# Mutating a nanobody against a Catenulispora ErfK/YbiS/YcfS/YnhG protein

The target, an ErfK/YbiS/YcfS/YnhG family protein from Catenulispora (possibly one domain of it): MTGRVICIDMETRTLLWVVDGKPQYGMDVRFGDENNPTRKGKFDITLKMEHCISTIYHTSMPDAMFFSGGEAVHFSIDFATYGYAHHSHGCVNVRDRAAVAKLFADTKLGDGVVVY

The starting nanobody: QVQLQESGGGLVQAGSSLRLACAATGSISSFVLLGWYRQAPGKQRGMVAIILRRGVTDYADSVKGRFTISRDNAKNTVYLQMNSLKPEDTATYYCHAARLPRGGAVLPVEEYWGQGTQVTVSS

Structure prediction before any mutation:
């Protein structure tokens, strides 16, 4: 976790960007439901796609930062619109487009992701 | 306002152990990150260890395997167990806490710092 890590707290539904142990900023997130649970664990960003569309769910995934198979941190218009009344299909949704764009700009491949 | 107070510092011989404590005047369960930093004379303040709400930890490479951070939410206290101390560990140690207040699209981090406790390791 040294250096650069995205810390995702599933209880508070918040994401925290941490650099060299120093917290930088945070944002609201939401997760999958019991049918498509978001995986907990320690991961790395493996792929970044500014413009991504899920071929399975036919949904836009702006500023996608993939960390676990097909699971990514990305902007969700559904989360921006419906909040916590809906769930993702396992991805970590961000409801603030500008916040996720900032995170996308600040992160690099290999940066840590901890979901807990 | 949360206040943090460190204790447990002192002068010890190389190879010794010390346990630092950081007591908070409020609940620490709401903090997203708690940590210990240190600063030696002429050096920049650097991270030693951090701990997240549910016990996820990380350490500076120079202290891995020797130092352990822990938290006790019931006592509102954060600890740093320092084993196998070296002269290079000599520094002022500062307790640090951070939380995300409600509001805003980007949630600003609120940070709190203790006054510091001196650790001096003699050879």
């Amino acid at each position: 976790m040294t250096g650069r890590v995205i810390c995702i707290d599933m209880e508070t539904r918040t994401l925290l960007w941490v650099v060299d142990g120093k917290p930088q900023y945070g944002m609201d997130v939401r997760f999958g439901d019991e049918n498509n649970p978001t995986r907990k664990g320690k991961f790395d960003i493996t792929l970044k796609m500014e413009h991504c569309i899920s071929t399975i769910y036919h949904t836009s995934m702006p500023d996608a930062m993939f960390f676990s198979g097909g699971e990514a941190v990305h902007f969700s218009i559904d989360f921006a619109t419906y909040g916590y009344a809906h769930h993702s299909h396992g991805c970590v949704n961000v409801r603030d487009r500008a916040a996720v764009a900032k995170l996308f700009a600040d992160t690099k491949l290999g940066d840590g992701v901890v979901v807990y | 306002q949360v206040q943090l107070q460190e204790s447990g510092g002192g002068l010890v011989q190389a190879g010794s152990s010390l346990r630092l404590a950081c007591a908070a005047t409020g609940s620490i369960s709401s903090f997203v990150l708690l940590g210990w930093y240190r600063q030696a004379p002429g050096k920049q303040r650097g991270m030693v260890a951090i701990i997240l709400r549910r016990g996820v930890t990380d350490y500076a490479d120079s202290v891995k395997g020797r130092f352990t951070i822990s938290r006790d939410n019931a006592k509102n206290t954060v600890y740093l167990q320092m084993n196998s101390l070296k002269p290079e560990d000599t520094a002022t140690y500062y307790c640090h806490a951070a939380r995300l207040p409600r509001g805003g699209a980007v949630l600003p981090v609120e940070e709190y710092w203790g006054q510091g406790t001196q650790v001096t390791v003699s050879s």

Every structure and binding outcome here is computed, and none comes from an experiment. Numbering runs sequentially along each chain, with no antibody scheme.

The site is largely built from target strands. The nanobody's CDR1 rests on target L16, V18 and P23. CDR2 covers target C7 and Y116, beside the acidic D9 and E11, while CDR3 follows target P23 to M27 and reaches the helix bearing A99.

Each design mutates the nanobody and is compared with the working design, the best so far. Mutations come in groups, so their individual effects can only be inferred.

## 1. R53Y/Y59F

Keep or toss R53Y/Y59F, as far as binding goes?

Prediction: Toss. Binding is much worse.

In CDR2, R53 forms salt bridges with target D9 and E11. Tyrosine keeps only the packing on target T12, and the neighbouring R54 also lets go of D9. Position 59 hardly meets the target in either form, so leaving D9 without a positive partner is a plausible cost.

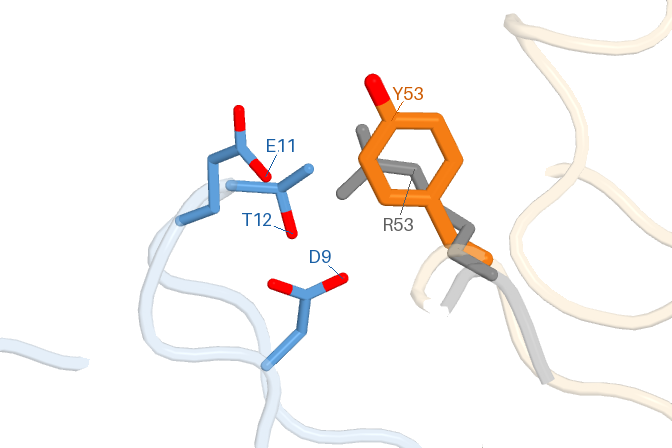
R53Y beside target D9, E11 and T12, with the old side chain gray, the new one orange and target residues blue. In every panel, a dashed line is a polar contact in that particular model; a bond that most other predictions lack is treated as absent in the text.

## 2. L52E/L100H

Is L52E/L100H better, worse or a tie?

Prediction: Far worse.

CDR2's L52 packs against target C7 and Y116, and CDR3's L100 against target T14, L16 and G26. The variant cannot be placed reliably, leaving no new contacts to inspect. Polar side chains may be poor substitutes on these fairly greasy surfaces.

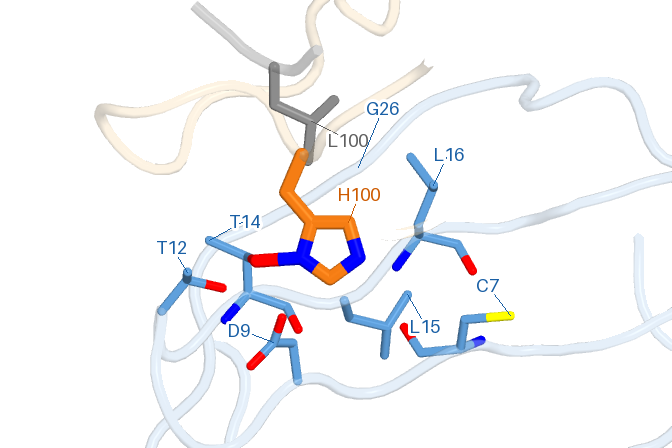
L100H with target T14, L16 and G26.

## 3. L33K/L100Y/V106S/L107S

Would L33K/L100Y/V106S/L107S hurt the nanobody's grip?

Prediction: Yes, severely.

In CDR1, K33 gives up leucine's packing on target L16 and V18, though it hydrogen-bonds to the target G21 backbone. Y100 keeps its packing and adds hydrogen bonds. The CDR3 serines only skim the surface: V106's packing on target Y25 and A99 goes, as does L107's backbone pairing with target G26. The new polar contacts apparently cannot make up for this.

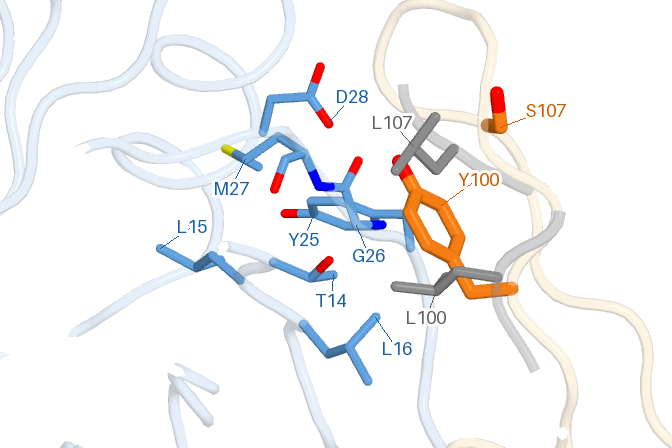
L100Y and L107S near target T14, L16, Y25, G26 and M27.

## 4. L107F/V109M

What does L107F/V109M do to binding?

Prediction: Decline.

F107 packs on target Y25 and K102 instead of G26 and M27, and nanobody V106 takes over the backbone bond to G26. M109 gains target L16 but loses Q24. The larger side chains seem to shift CDR3 along the strand into a poorer fit.

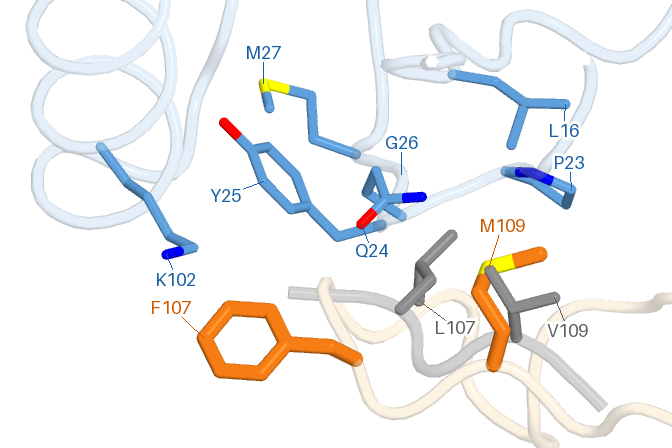
V109M and L107F among target L16, P23, Y25, G26 and K102.

## 5. L100F/L107P

True or false: L100F/L107P makes a weaker binder.

Prediction: True, much weaker.

F100 keeps leucine's contacts and adds target M27, but P107 has no lasting contact. Proline lacks a backbone NH and restricts the chain's shape, which probably explains the lost pairing with target G26.

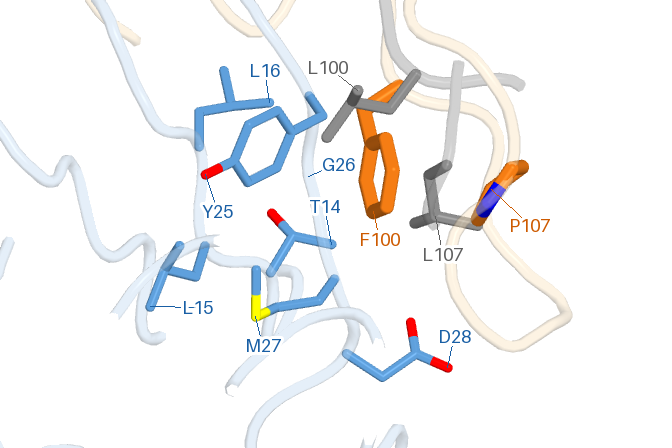
L100F and L107P near target T14, L16, G26 and M27.

## 6. L52P/R53Y

How does L52P/R53Y alter the interaction?

Prediction: It is greatly diminished.

The leucine on target C7 and Y116 and the arginine at target D9 and E11 go together, and no trustworthy pose emerges. Stiffening CDR2 while removing a charge may be too much at once.

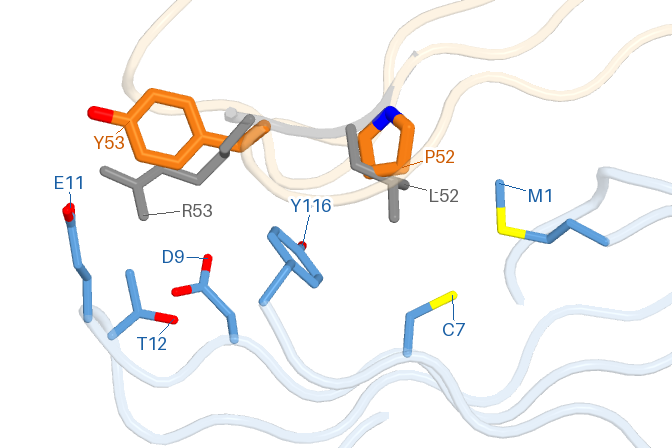
R53Y and L52P, laid onto the earlier design's pose, near target C7, D9, E11 and Y116.

## 7. L34M/R53E

Does L34M/R53E bind well enough to keep?

Prediction: Keep it. Binding improves.

The contacts do not explain this. E53 abandons arginine's salt bridges and merely grazes target D9 and Y116, while CDR1 position 34 has no stable contact before or after. Framework Y37 gains packing on target K22. R54 still bridges target D9 and E11, which may make R53 dispensable. L34M/R53E becomes the working design.

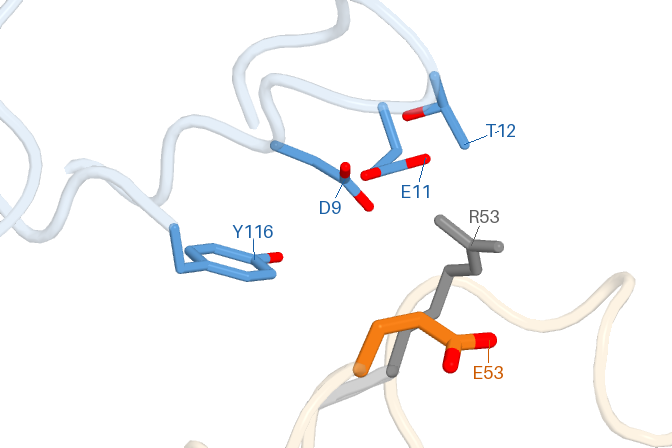
R53E beside target D9, E11, T12 and Y116.

## 8. V32L/L52I

Which tag fits V32L/L52I: better, worse or tie?

Prediction: Worse, by a wide margin.

V32 in CDR1 sits on target L16, and L52 on target C7 and Y116. Both replacements stay hydrophobic, yet the complex has no dependable pose. Shape may matter here, since L32 is longer and I52 branches closer to the backbone.

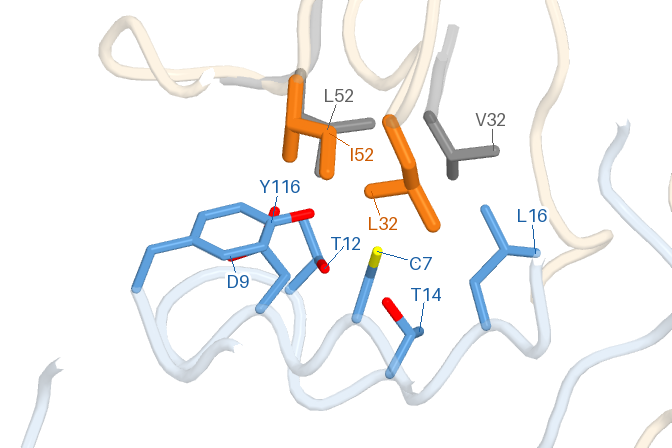
V32L and L52I near target C7, L16 and Y116.

## 9. A105G/V106I

Would A105G/V106I loosen the nanobody's hold?

Prediction: No, it would strengthen it.

In CDR3, I106 keeps valine's packing on target Y25 and A99 with a larger side chain. G105 trades alanine's contact with target D96 for glancing ones. Fuller packing or a more flexible loop could explain the gain, which comes even as nanobody V32 and L33 leave target L16. Both mutations join the working design.

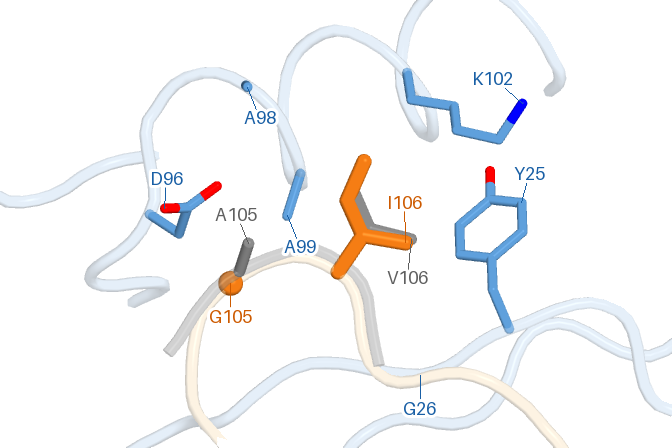
V106I and A105G near target Y25, D96 and A99.

## 10. G55D/G104R

What verdict describes the effect of G55D/G104R on binding?

Prediction: Negligible.

CDR2 position 55 stays clear of the target. In CDR3, G104 brushes target D28, and R104 finds no steady partner. Nanobody V32 and L33 return to target L16 without evident benefit. Neither mutation is carried forward from this design.

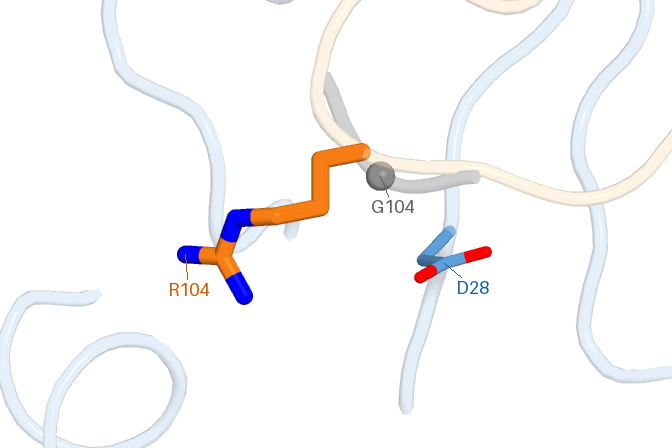
G104R near target D28.

## 11. G105S/L107N

True or false: G105S/L107N weakens binding.

Prediction: True, and greatly.

S105 loses glycine's light contacts. N107 loses both the packing on target G26 and M27 and the backbone bond to G26, much as serine did, suggesting that a hydrophobic side chain holds this backbone in place. Nanobody E53 also ends up near target D9, a like charge.

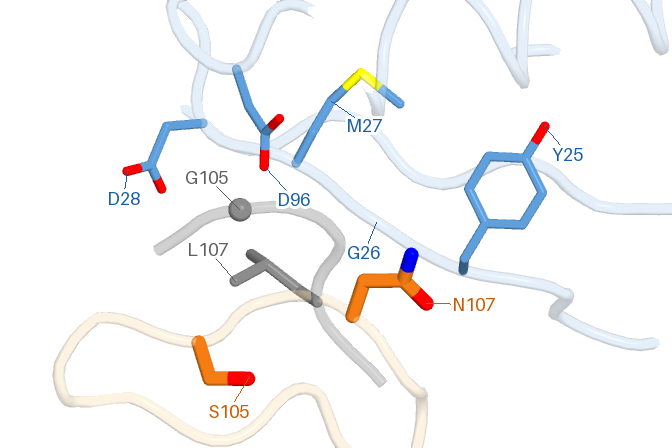
L107N and G105S near target Y25, G26, M27 and D96.

## 12. R54F/T57K/A98L/V109Q

What happens to the interaction with R54F/T57K/A98L/V109Q?

Prediction: It is sharply reduced.

T57 in CDR2 and A98 in CDR3 have only marginal contacts to lose. F54, however, removes the remaining positive partner for target D9 and E11, and Q109 replaces the valine on target P23, Q24 and Y25 with a polar group. With no credible pose, the cause stays uncertain.

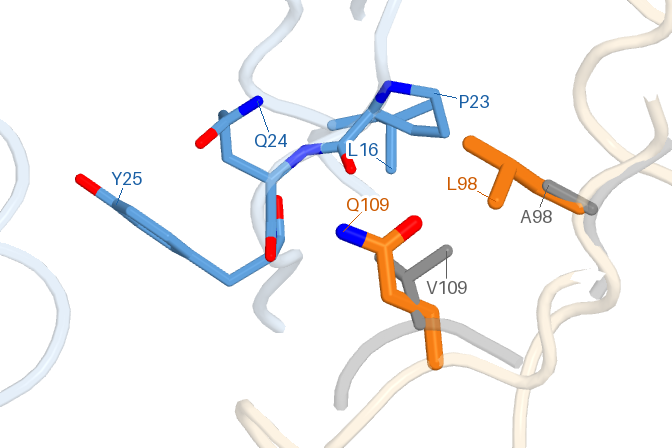
V109Q and A98L, laid onto the earlier design's pose, near target L16, P23, Q24 and Y25.

## 13. E53R/R54K/D58Y/G104R

E53R/R54K/D58Y/G104R: keep or toss?

Prediction: Keep. Binding gets stronger.

The restored R53 bridges target D9 and E11, while K54 retains E11 and Y116 but gives up D9. In CDR2, Y58 packs on target V5, where aspartate touched M1, and V56 gains target V114. This time R104 hydrogen-bonds to the target A80 backbone and packs on target R95, despite their like charges.

Better charge matching and broader hydrophobic contact may both help, though no mutation can be singled out. All four enter the working design.

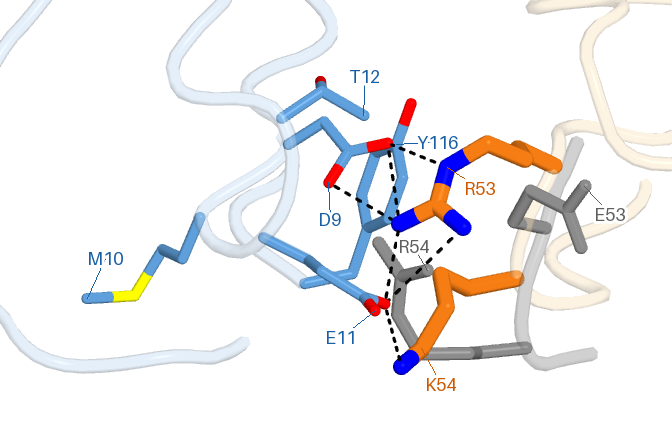
R54K and E53R beside target D9, E11, T12 and Y116.

## 14. I50L/V109Y

Better, worse or tie for I50L/V109Y?

Prediction: Much worse.

In CDR2, L50 largely loses isoleucine's contact with target G21. Y109 hydrogen-bonds to the target P23 backbone but no longer packs on Y25, and nanobody Y58 slips from target V5 to M1. The ring may be too bulky for valine's place.

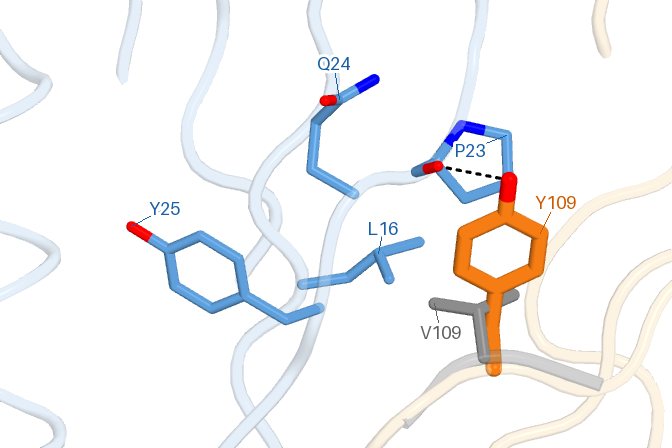
V109Y with target L16, P23, Q24 and Y25.

## 15. L52P/L107I

Would L52P/L107I harm binding?

Prediction: Yes, it would weaken it.

I107 preserves leucine's packing and the backbone bond to target G26. P52 keeps target Y116 but loses C7, and nanobody V56 leaves target V114 and Y116. The proline's effect on CDR2 is therefore the likelier cause.

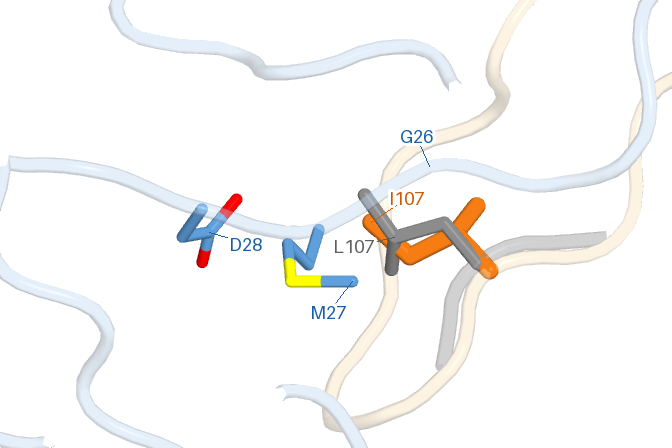
L107I with target G26, M27 and D28.

## 16. L33F/R53N/L100P/G105R

Which verdict sums up binding after L33F/R53N/L100P/G105R?

Prediction: Plummets.

F33 keeps leucine's partners, and R105 adds a hydrogen bond from its backbone to target D96. But N53 offers target D9 and E11 only neutral hydrogen bonds, P100 loses target G26, and nanobody L52 leaves target C7. With lysine at 54, D9 again lacks a salt bridge, which may contribute.

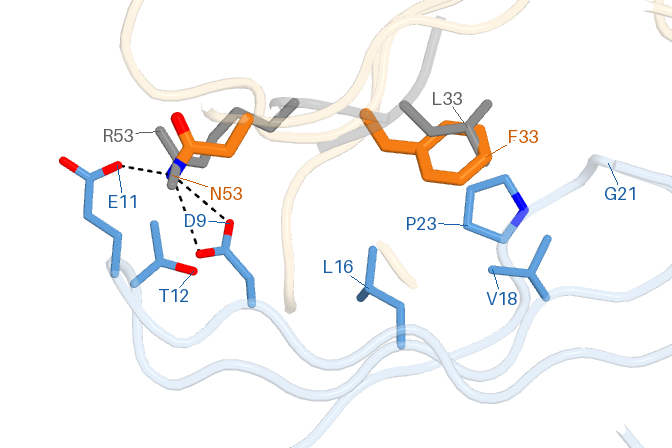
L33F and R53N near target D9, E11, L16, V18 and P23.

## 17. L100R/E111D

True or false: L100R/E111D lowers affinity.

Prediction: True.

R100 gains hydrogen bonds to target T12 and T14 and a salt bridge to target D28, but loses leucine's packing on G26. Nanobody R102 loses its own bond to T12. Also in CDR3, the shorter D111 drops glutamate's salt bridge to target K22. These losses seem to outweigh the gains.

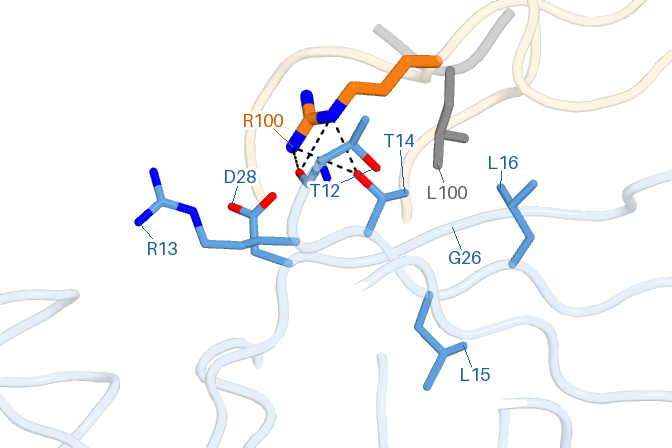
L100R among target T12, T14, G26 and D28.

## The final design

Design 13 is the best overall, with a confidently modelled interface and far better predicted binding than the start. It carries L34M/R54K/D58Y/G104R/A105G/V106I, with position 53 back at arginine.

Its sequence: QVQLQESGGGLVQAGSSLRLACAATGSISSFVLMGWYRQAPGKQRGMVAIILRKGVTYYADSVKGRFTISRDNAKNTVYLQMNSLKPEDTATYYCHAARLPRGRGILPVEEYWGQGTQVTVSS

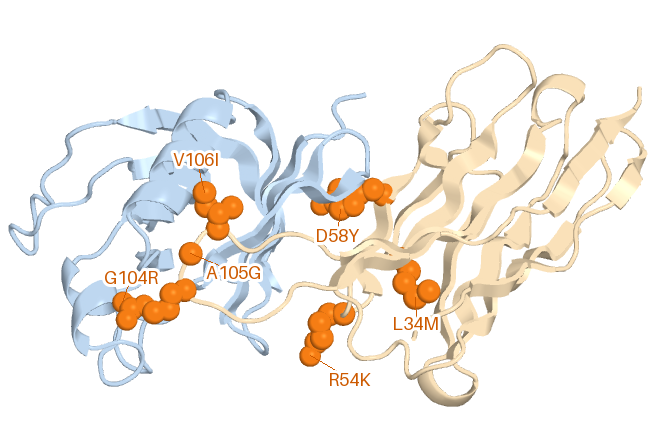
The final complex, with the target pale blue, the nanobody pale orange and side chains that differ from the start as orange spheres.

## What this target wants

The predictions favor a CDR3 that lies closely along the target's strand. Nanobody L107 pairs its backbone with target G26 and packs on M27, flanked by I106 on target Y25 and A99 and a compact V109 on target P23 to Y25. Isoleucine preserves the contacts at 107, whereas serine, asparagine, proline and phenylalanine do not.

In CDR2, they favor leucine at 52 on target C7 and Y116, and positive charge facing target D9 and E11. Every improved design keeps a salt bridge to D9 from position 53 or 54, although 53 itself need not be positive.

Around these, the best design has nanobody V32 and L33 on target L16, L100 on target T14 and G26, Y58 on target V5, and E111 paired with target K22.

The predictions argue against prolines in the contacting loops, polar replacements for the packing residues and bulky side chains at 109. No design that replaces L52, L100, L107 or V109 is predicted to bind better, even when it gains hydrogen bonds, though each of those changes comes with other mutations.